Editing a nanobody against a short-chain dehydrogenase

The target is an NAD(P)-dependent dehydrogenase of the short-subunit alcohol dehydrogenase family, from Actinomycetes.

Target sequence: MNDRGGRVAVTSATSRPAEVYRAMMSVDVDGVFFASRAALPHLRAARGCIVNIGSVGAVRGDWTQAAYNATKGAVTKLTNAMALDHGRDIRVNAVHPGSTTSHEYARRLLADGTPLRIRYDDRVPMGRPGDPAEVAAVVAFLAGPGASYVNGAHIAVDGGVNASNGQADLYR

Starting nanobody, numbered sequentially like the target: QVQLQESGGGLVQAGGSLRLSCVASGRISRNNYTYWFRQAPGKERKFVAAISRFALYFAESVKGRFTISRDNAKNTVHLQMNSLKPEDTAVYYCHSGDTRSPPEYWGKGTQVTVSS

In silico complex, binder last:
């Protein structure tokens, strides 16, 4: 490693994208998979259910978010597989949220009147970001008695974003 | 070492609500999961709900009356209990661990009493 002014060769830039990708897979995908397996005996005993938290990025792509999209895609298919494999004992469903105001950085970026908030509202049929309580209400429905025959379902909670084909509203 | 502390228990009328918290002191892995169990007098400890990074898990007995959330900035997991019934009376324990390896961590419990 030849260093001409600092830490040049350790950053052989190729290691950082792979490291970030592997960390995301380890935390986001492996974590959900193994936590769910650890929960199965308890869920069977309790006749319980699982609600996986996906994303609009599990179904559609996001700019610059290839690794994130891959992890949420995996969670989506894990939902399907577990619903099939354990359906006699356990219901397994997913919610796919859009943007919410739960993350402090997102709250600042999506504050009323910011350029990002204006662009966001224009793309969401309901014209606003969601509230975390709105996602929680759907989770509660899926976990409740009203969802007793709901298994393997994927519910978008995104203000209509996934209903779009991506074209701008040409008549507004 | 990691220690877990439950709080938020108490006496409440049927139909009421309580919010339990499980606060972790010490370093916790991003692969952490947290379970809530409860134990009524003379009964076995039973699963209530759990949270992992991208999944929520619920016992049938809570039937959408309970929700669970995580505040990573405070190393805290919350169990929001709504529409409480006398049969929810128990000591509630949180249990936390890493999906990859031990050790397992348990709290000391918090009493929830629901009067009819």

All structures and binding outcomes here are computed predictions, not measurements.

1. Q: What does R30D+N31D+Y57R+F58L do to the starting design, our template? In the binder's CDR1, Arg30 rests on target Val27, and Asn31 grazes Ser26 and Val27. In CDR2, Tyr57 hydrogen-bonds to target Ser36 and packs against Ala39, Leu43 and Ile50, while Phe58 pairs its backbone with Cys49 and covers Val139 and Ala143. A: The candidate is predicted to bind far worse, with no reliable placement. Putting charge into Tyr57's largely nonpolar surroundings may hurt, but the four edits cannot be separated.

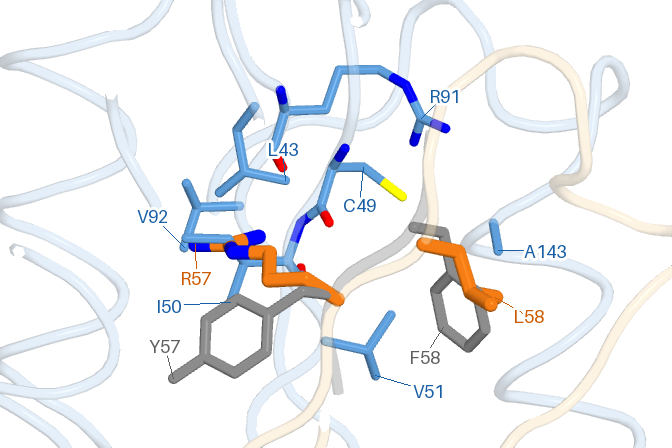
Y57R+F58L overlaid near target Leu43, Cys49, Ile50 and Ala143, with old side chains gray, new ones orange and target residues blue. Only one of the repeated predictions is pictured each time, with dashes for its possible hydrogen bonds; the description keeps to bonds found in a majority of the models.

2. Q: What about F58Y alone, adding a hydroxyl to the binder ring that lies on target Cys49, Val139 and Ala143? A: Predicted binding is far worse, and no dependable pose emerges. This nonpolar patch may lack room or a partner for the hydroxyl.

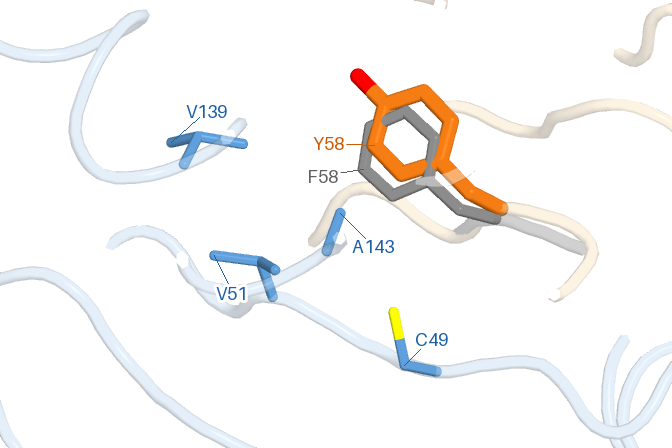
F58Y overlaid near target Cys49, Val139 and Ala143.

3. Q: How does F58Q fare, replacing that ring on target Cys49, Val139 and Ala143 with a flexible amide? A: It too is predicted to bind far worse and finds no convincing pose. Glutamine probably supplies too little nonpolar surface and is costly to bury.

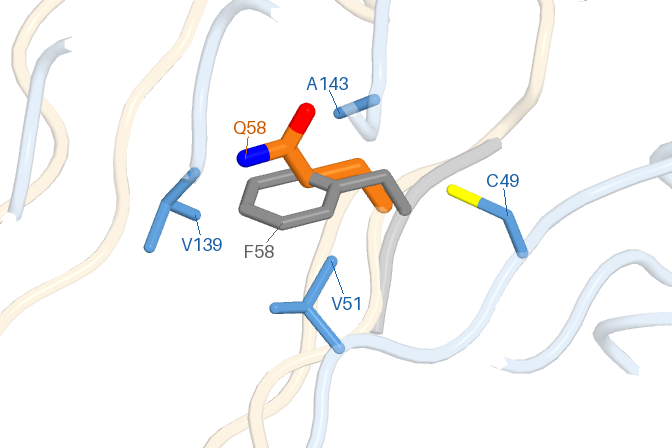
F58Q overlaid near target Cys49, Val139 and Ala143.

4. Q: What follows from N31S, shortening a CDR1 residue that brushes target Ser26 and Val27? A: The candidate is predicted to bind about as well, so the template stays. Binder Ser31 makes no lasting contact, suggesting that the asparagine contributes little.

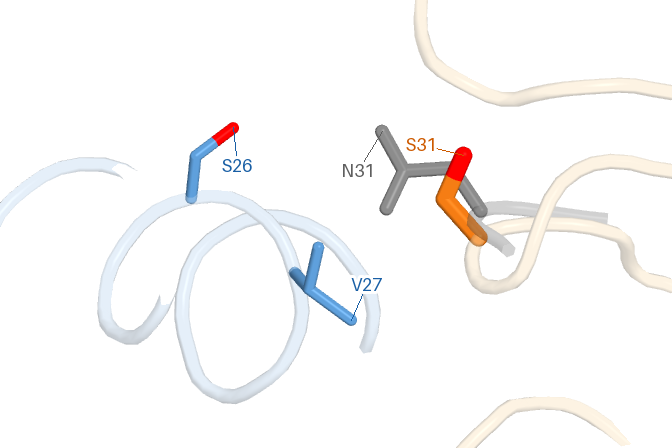
N31S near target Ser26 and Val27.

5. Q: What does F54R do? The binder's CDR2 residue Phe54 packs against target Asp28, Val32 and Lys72 and shares a backbone hydrogen bond with Ile53. A: This candidate is predicted to bind far worse, and its position is uncertain. Although arginine could in principle pair with Asp28, it likely fits poorly against Val32 and beside the positive Lys72.

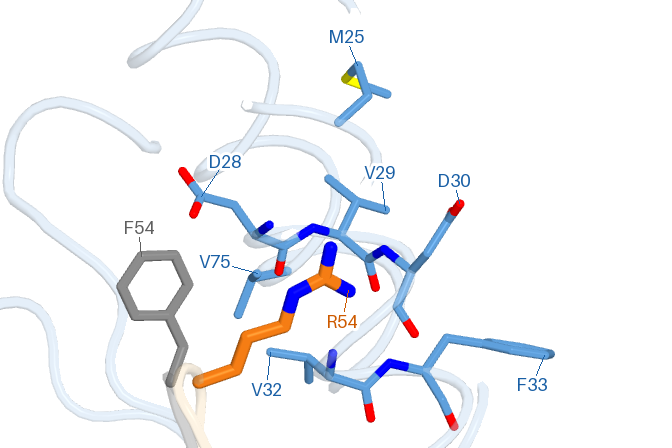
F54R overlaid near target Asp28, Val32 and Phe33.

6. Q: What about Y35F? Tyr35, in the binder's CDR1, hydrogen-bonds to the backbone of target Ala39 and packs against Ala39 and His42. A: The candidate is predicted to bind better and becomes the template. Phe35 gives up the hydrogen bond but keeps the packing, and both it and binder Tyr33 now pack against target Ala38. Nonpolar contact with this alanine-rich helix seems worth more than the hydroxyl's bond.

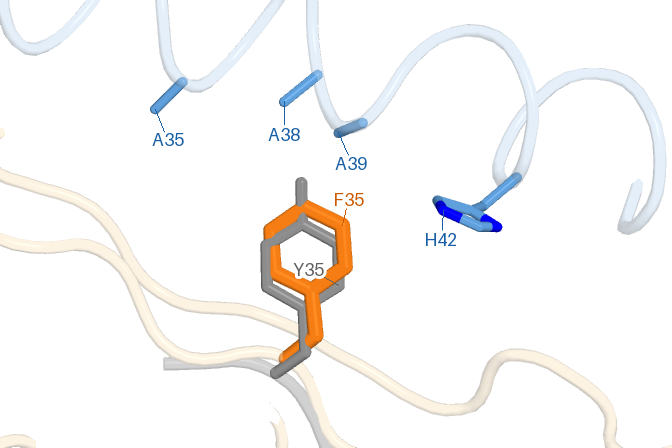
Y35F near target Ala38, Ala39 and His42.

7. Q: How does F35V+F54R+A55K+F58Y compare? Binder Phe35 covers target Ala38, Ala39 and His42; Phe54 meets Asp28, Val32, Ile53 and Lys72; Ala55 touches Asn52; and Phe58 covers Cys49, Val139 and Ala143. A: Far worse binding is predicted, in a different pose. Binder Arg54 hydrogen-bonds to the target backbone at Asp122, Val124 and Pro125, and Lys55 forms a salt bridge with Asp121, but each lies near a target arginine. These polar contacts apparently cannot replace the original aromatic packing.

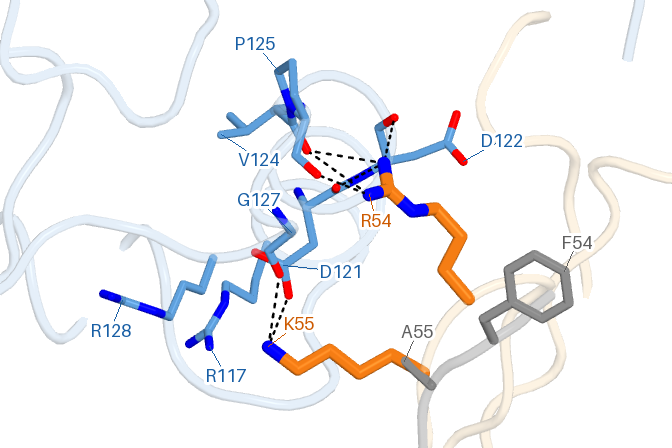
F54R+A55K overlaid near target Arg117, Asp121, Asp122 and Pro125.

8. Q: What happens with F58M, which puts a flexible nonpolar chain where the binder's ring meets target Cys49, Val139 and Ala143? A: It is predicted to bind worse. Met58 keeps the backbone bond and packing with Cys49 but loses the other two contacts. Binder Lys63 reaches target Gly144 and Pro145, while Arg53 loses its salt bridge to Asp28 and Phe54 leaves Lys72. The ring's shape probably matters along with its greasiness.

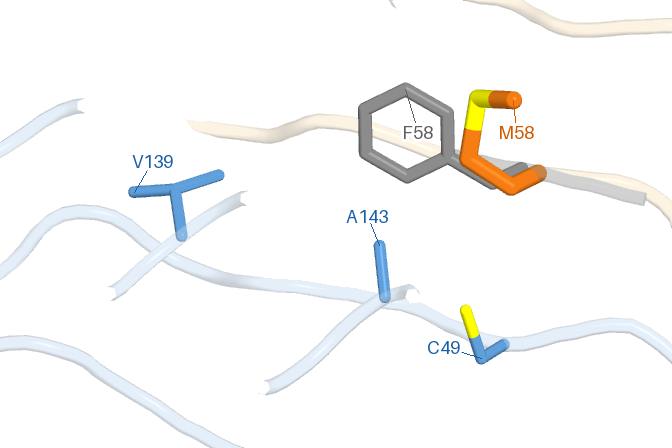
F58M near target Cys49, Val139 and Ala143.

9. Q: And N31I+R53H+L56F+F58T? Binder Asn31 grazes target Val27, while Arg53, in CDR2, packs on it and pairs with Asp28. Leu56 bonds backbone to backbone with target Val51 and touches Ile53 and Val139, and Phe58 covers Cys49, Val139 and Ala143. A: The candidate is predicted to bind far worse, without a trustworthy pose. Losing Phe58 is a plausible cause given the single edits there, though the others may contribute.

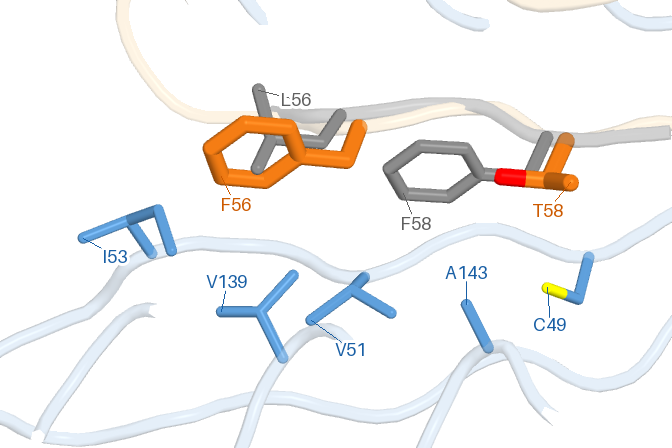
L56F+F58T near target Cys49, Val51, Ile53 and Val139.

10. Q: What does F54Y do, adding a hydroxyl to the binder ring against target Asp28, Val32 and Lys72? A: Binding is predicted to be worse. Tyr54 retains those contacts and the backbone bond to target Ile53, and binder Lys63 gains Pro145, so the contacts leave the decline unexplained.

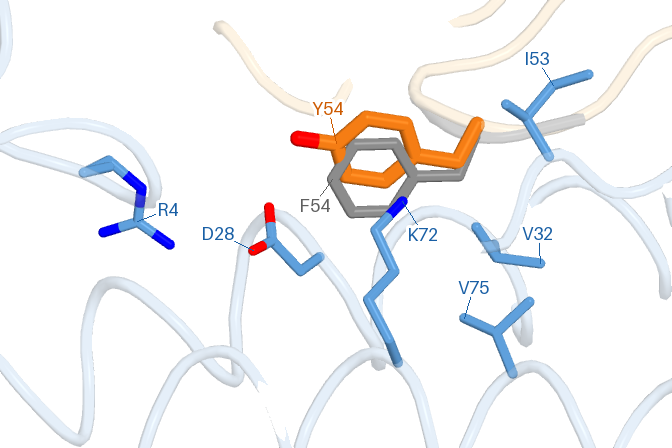
F54Y near target Asp28, Val32, Ile53 and Lys72.

11. Q: How does F58Y fare in the template carrying Phe35, where binder Phe58 still covers target Cys49, Val139 and Ala143? A: Again it is predicted to bind far worse. This time Tyr58 holds Cys49 and Ala143 but loses Val139, suggesting that the hydroxyl keeps the ring from seating fully.

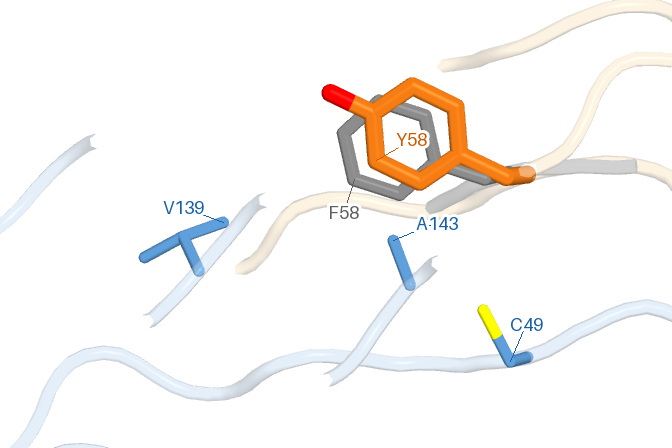
F58Y near target Cys49, Val139 and Ala143.

12. Q: What about S52H, enlarging a binder CDR2 residue that only skims target Gly31, Val32 and Ala35? A: The prediction is far worse binding. His52 packs against all three, and binder Thr99 gains Gly31, although Ala55 loses target Asn52. The contacts hardly explain so large a drop; burying histidine's polar nitrogens without partners is one possibility.

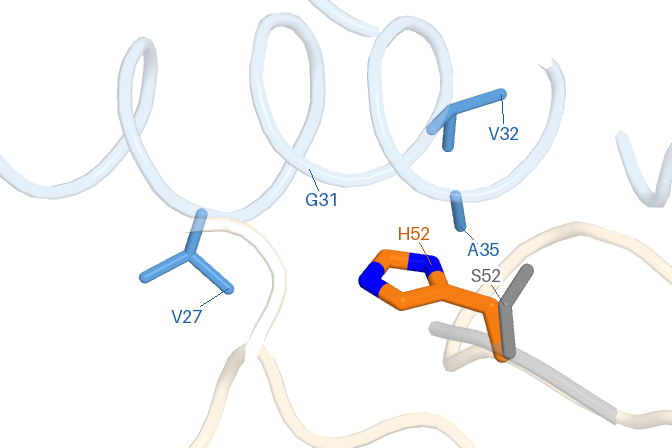
S52H near target Gly31, Val32 and Ala35.

13. Q: What comes of F35R+L56N+Y57N+A59Y? Binder Phe35 lies on target Ala38, Ala39 and His42. Leu56 contacts Val51, Ile53 and Val139; Tyr57 contacts Ser36, Ala39, Leu43 and Ile50; and Ala59, also in CDR2, skims Ala46 and Gly48. A: It is predicted to bind far worse and has no settled pose. Three packing side chains become charged or strongly polar together, probably stripping away much of the hydrophobic contact.

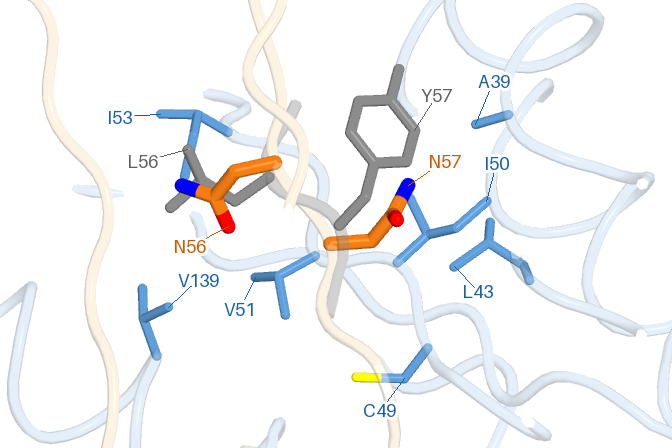
L56N+Y57N overlaid near target Leu43, Ile50, Val51 and Val139.

14. Q: How does F35V+F54R+A55K+P102E do? Binder Phe35 covers target Ala38, Ala39 and His42; Phe54 meets Asp28, Val32, Ile53 and Lys72; Ala55 touches Asn52; and Pro102, in CDR3, has no consistent contact. A: This candidate is predicted to bind far worse. As in candidate 7, binder Arg54 and Lys55 move to the region around target Asp121, and Glu102 merely brushes Arg119. Phe58 is intact here, so keeping it does not suffice to hold the original pose.

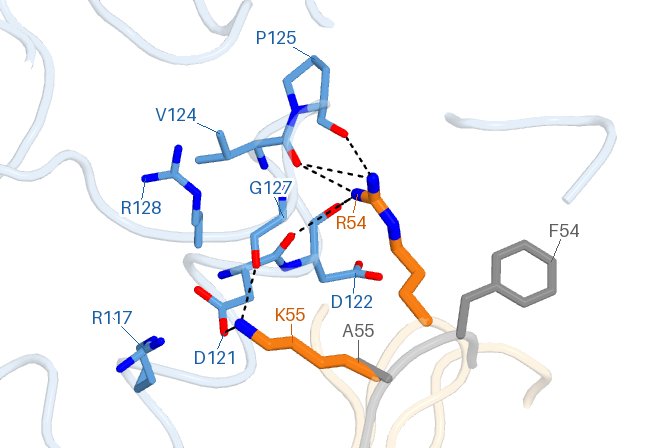
F54R+A55K overlaid near target Arg117, Asp121, Asp122 and Pro125.

15. Q: What about Y33K+S52N+F54D+Y57F? The binder's CDR1 residue Tyr33 rests on target Ala35 and Ala38; Ser52 skims Gly31, Val32 and Ala35; Phe54 meets Asp28, Val32, Ile53 and Lys72; and Tyr57 hydrogen-bonds to Ser36 beside Ala39, Leu43 and Ile50. A: Predicted binding is far worse, with no credible placement. Binder Asp54 could repel target Asp28, and Phe57 lacks the hydroxyl to bond with Ser36, but neither edit is isolated.

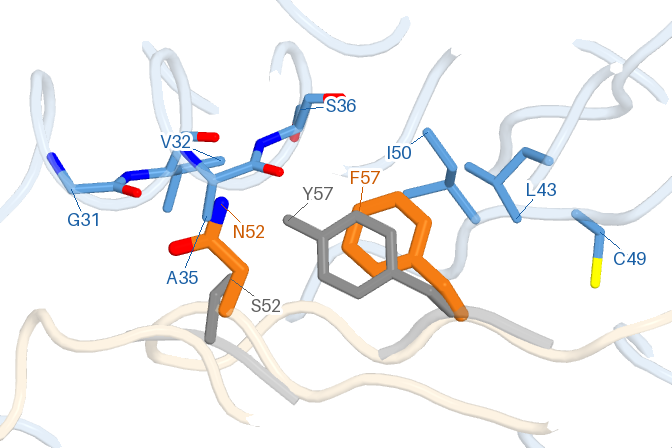
S52N+Y57F overlaid near target Val32, Ser36, Leu43 and Ile50.

16. Q: What does Y33I+S52Y+R53W+T99W do? Binder Tyr33 rests on target Ala35 and Ala38; Ser52 skims Gly31, Val32 and Ala35; Arg53 touches Val27 and pairs with Asp28; and Thr99, in CDR3, grazes Phe34 and Ala38. A: The candidate is predicted to bind better and becomes the template. Tyr52 packs on target Gly31, Val32 and Ala35 and hydrogen-bonds to Val27's backbone, while Trp99 covers Gly31, Phe34 and Ala35. Ile33 keeps Ala35, and Trp53 keeps Val27 without the salt bridge. Binder Phe35 leaves target Ala38, and Phe54 trades Asp28 and Val32 for packing on Ile53. Large rings plausibly fill the space over the helix's small residues, though no edit earns individual credit.

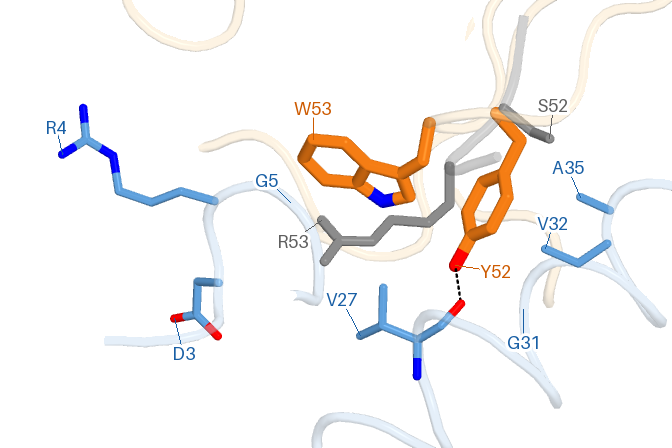
S52Y+R53W near target Val27, Gly31, Val32 and Ala35.

The best design overall is candidate 16, carrying Y33I+Y35F+S52Y+R53W+T99W. It has a confidently modelled interface and is predicted to bind far better than the start.

Final sequence: QVQLQESGGGLVQAGGSLRLSCVASGRISRNNITFWFRQAPGKERKFVAAIYWFALYFAESVKGRFTISRDNAKNTVHLQMNSLKPEDTAVYYCHSGDWRSPPEYWGKGTQVTVSS

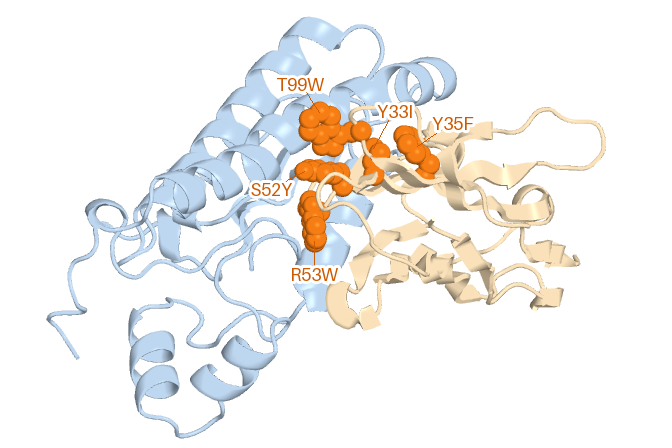
The final complex, with the target pale blue, the binder pale orange and side chains that differ from the start as orange spheres.

What does this target want? The predictions favor a CDR2 whose residues 54, 56 and 58 pair their backbones with target Ile53, Val51 and Cys49, extended by framework Glu60 bonding to Ala46. Phenylalanine is preferred at binder positions 54 and 58, even over tyrosine. Binder Leu56 supplies nonpolar packing and Tyr57 combines packing with hydrogen bonds to target Ser36, though neither is tested alone.

Along the target helix from Val27 to Leu43, the predictions favor broad hydrophobic cover: binder Phe35 with framework Phe37 and Phe47 around His42, and Ile33, Tyr52, Trp53 and Trp99 as a group toward Val27 and Ala35. They disfavor histidine at binder position 52, arginine at 54, every tested replacement of Phe58, and combinations that swap packing residues for charged or strongly polar ones.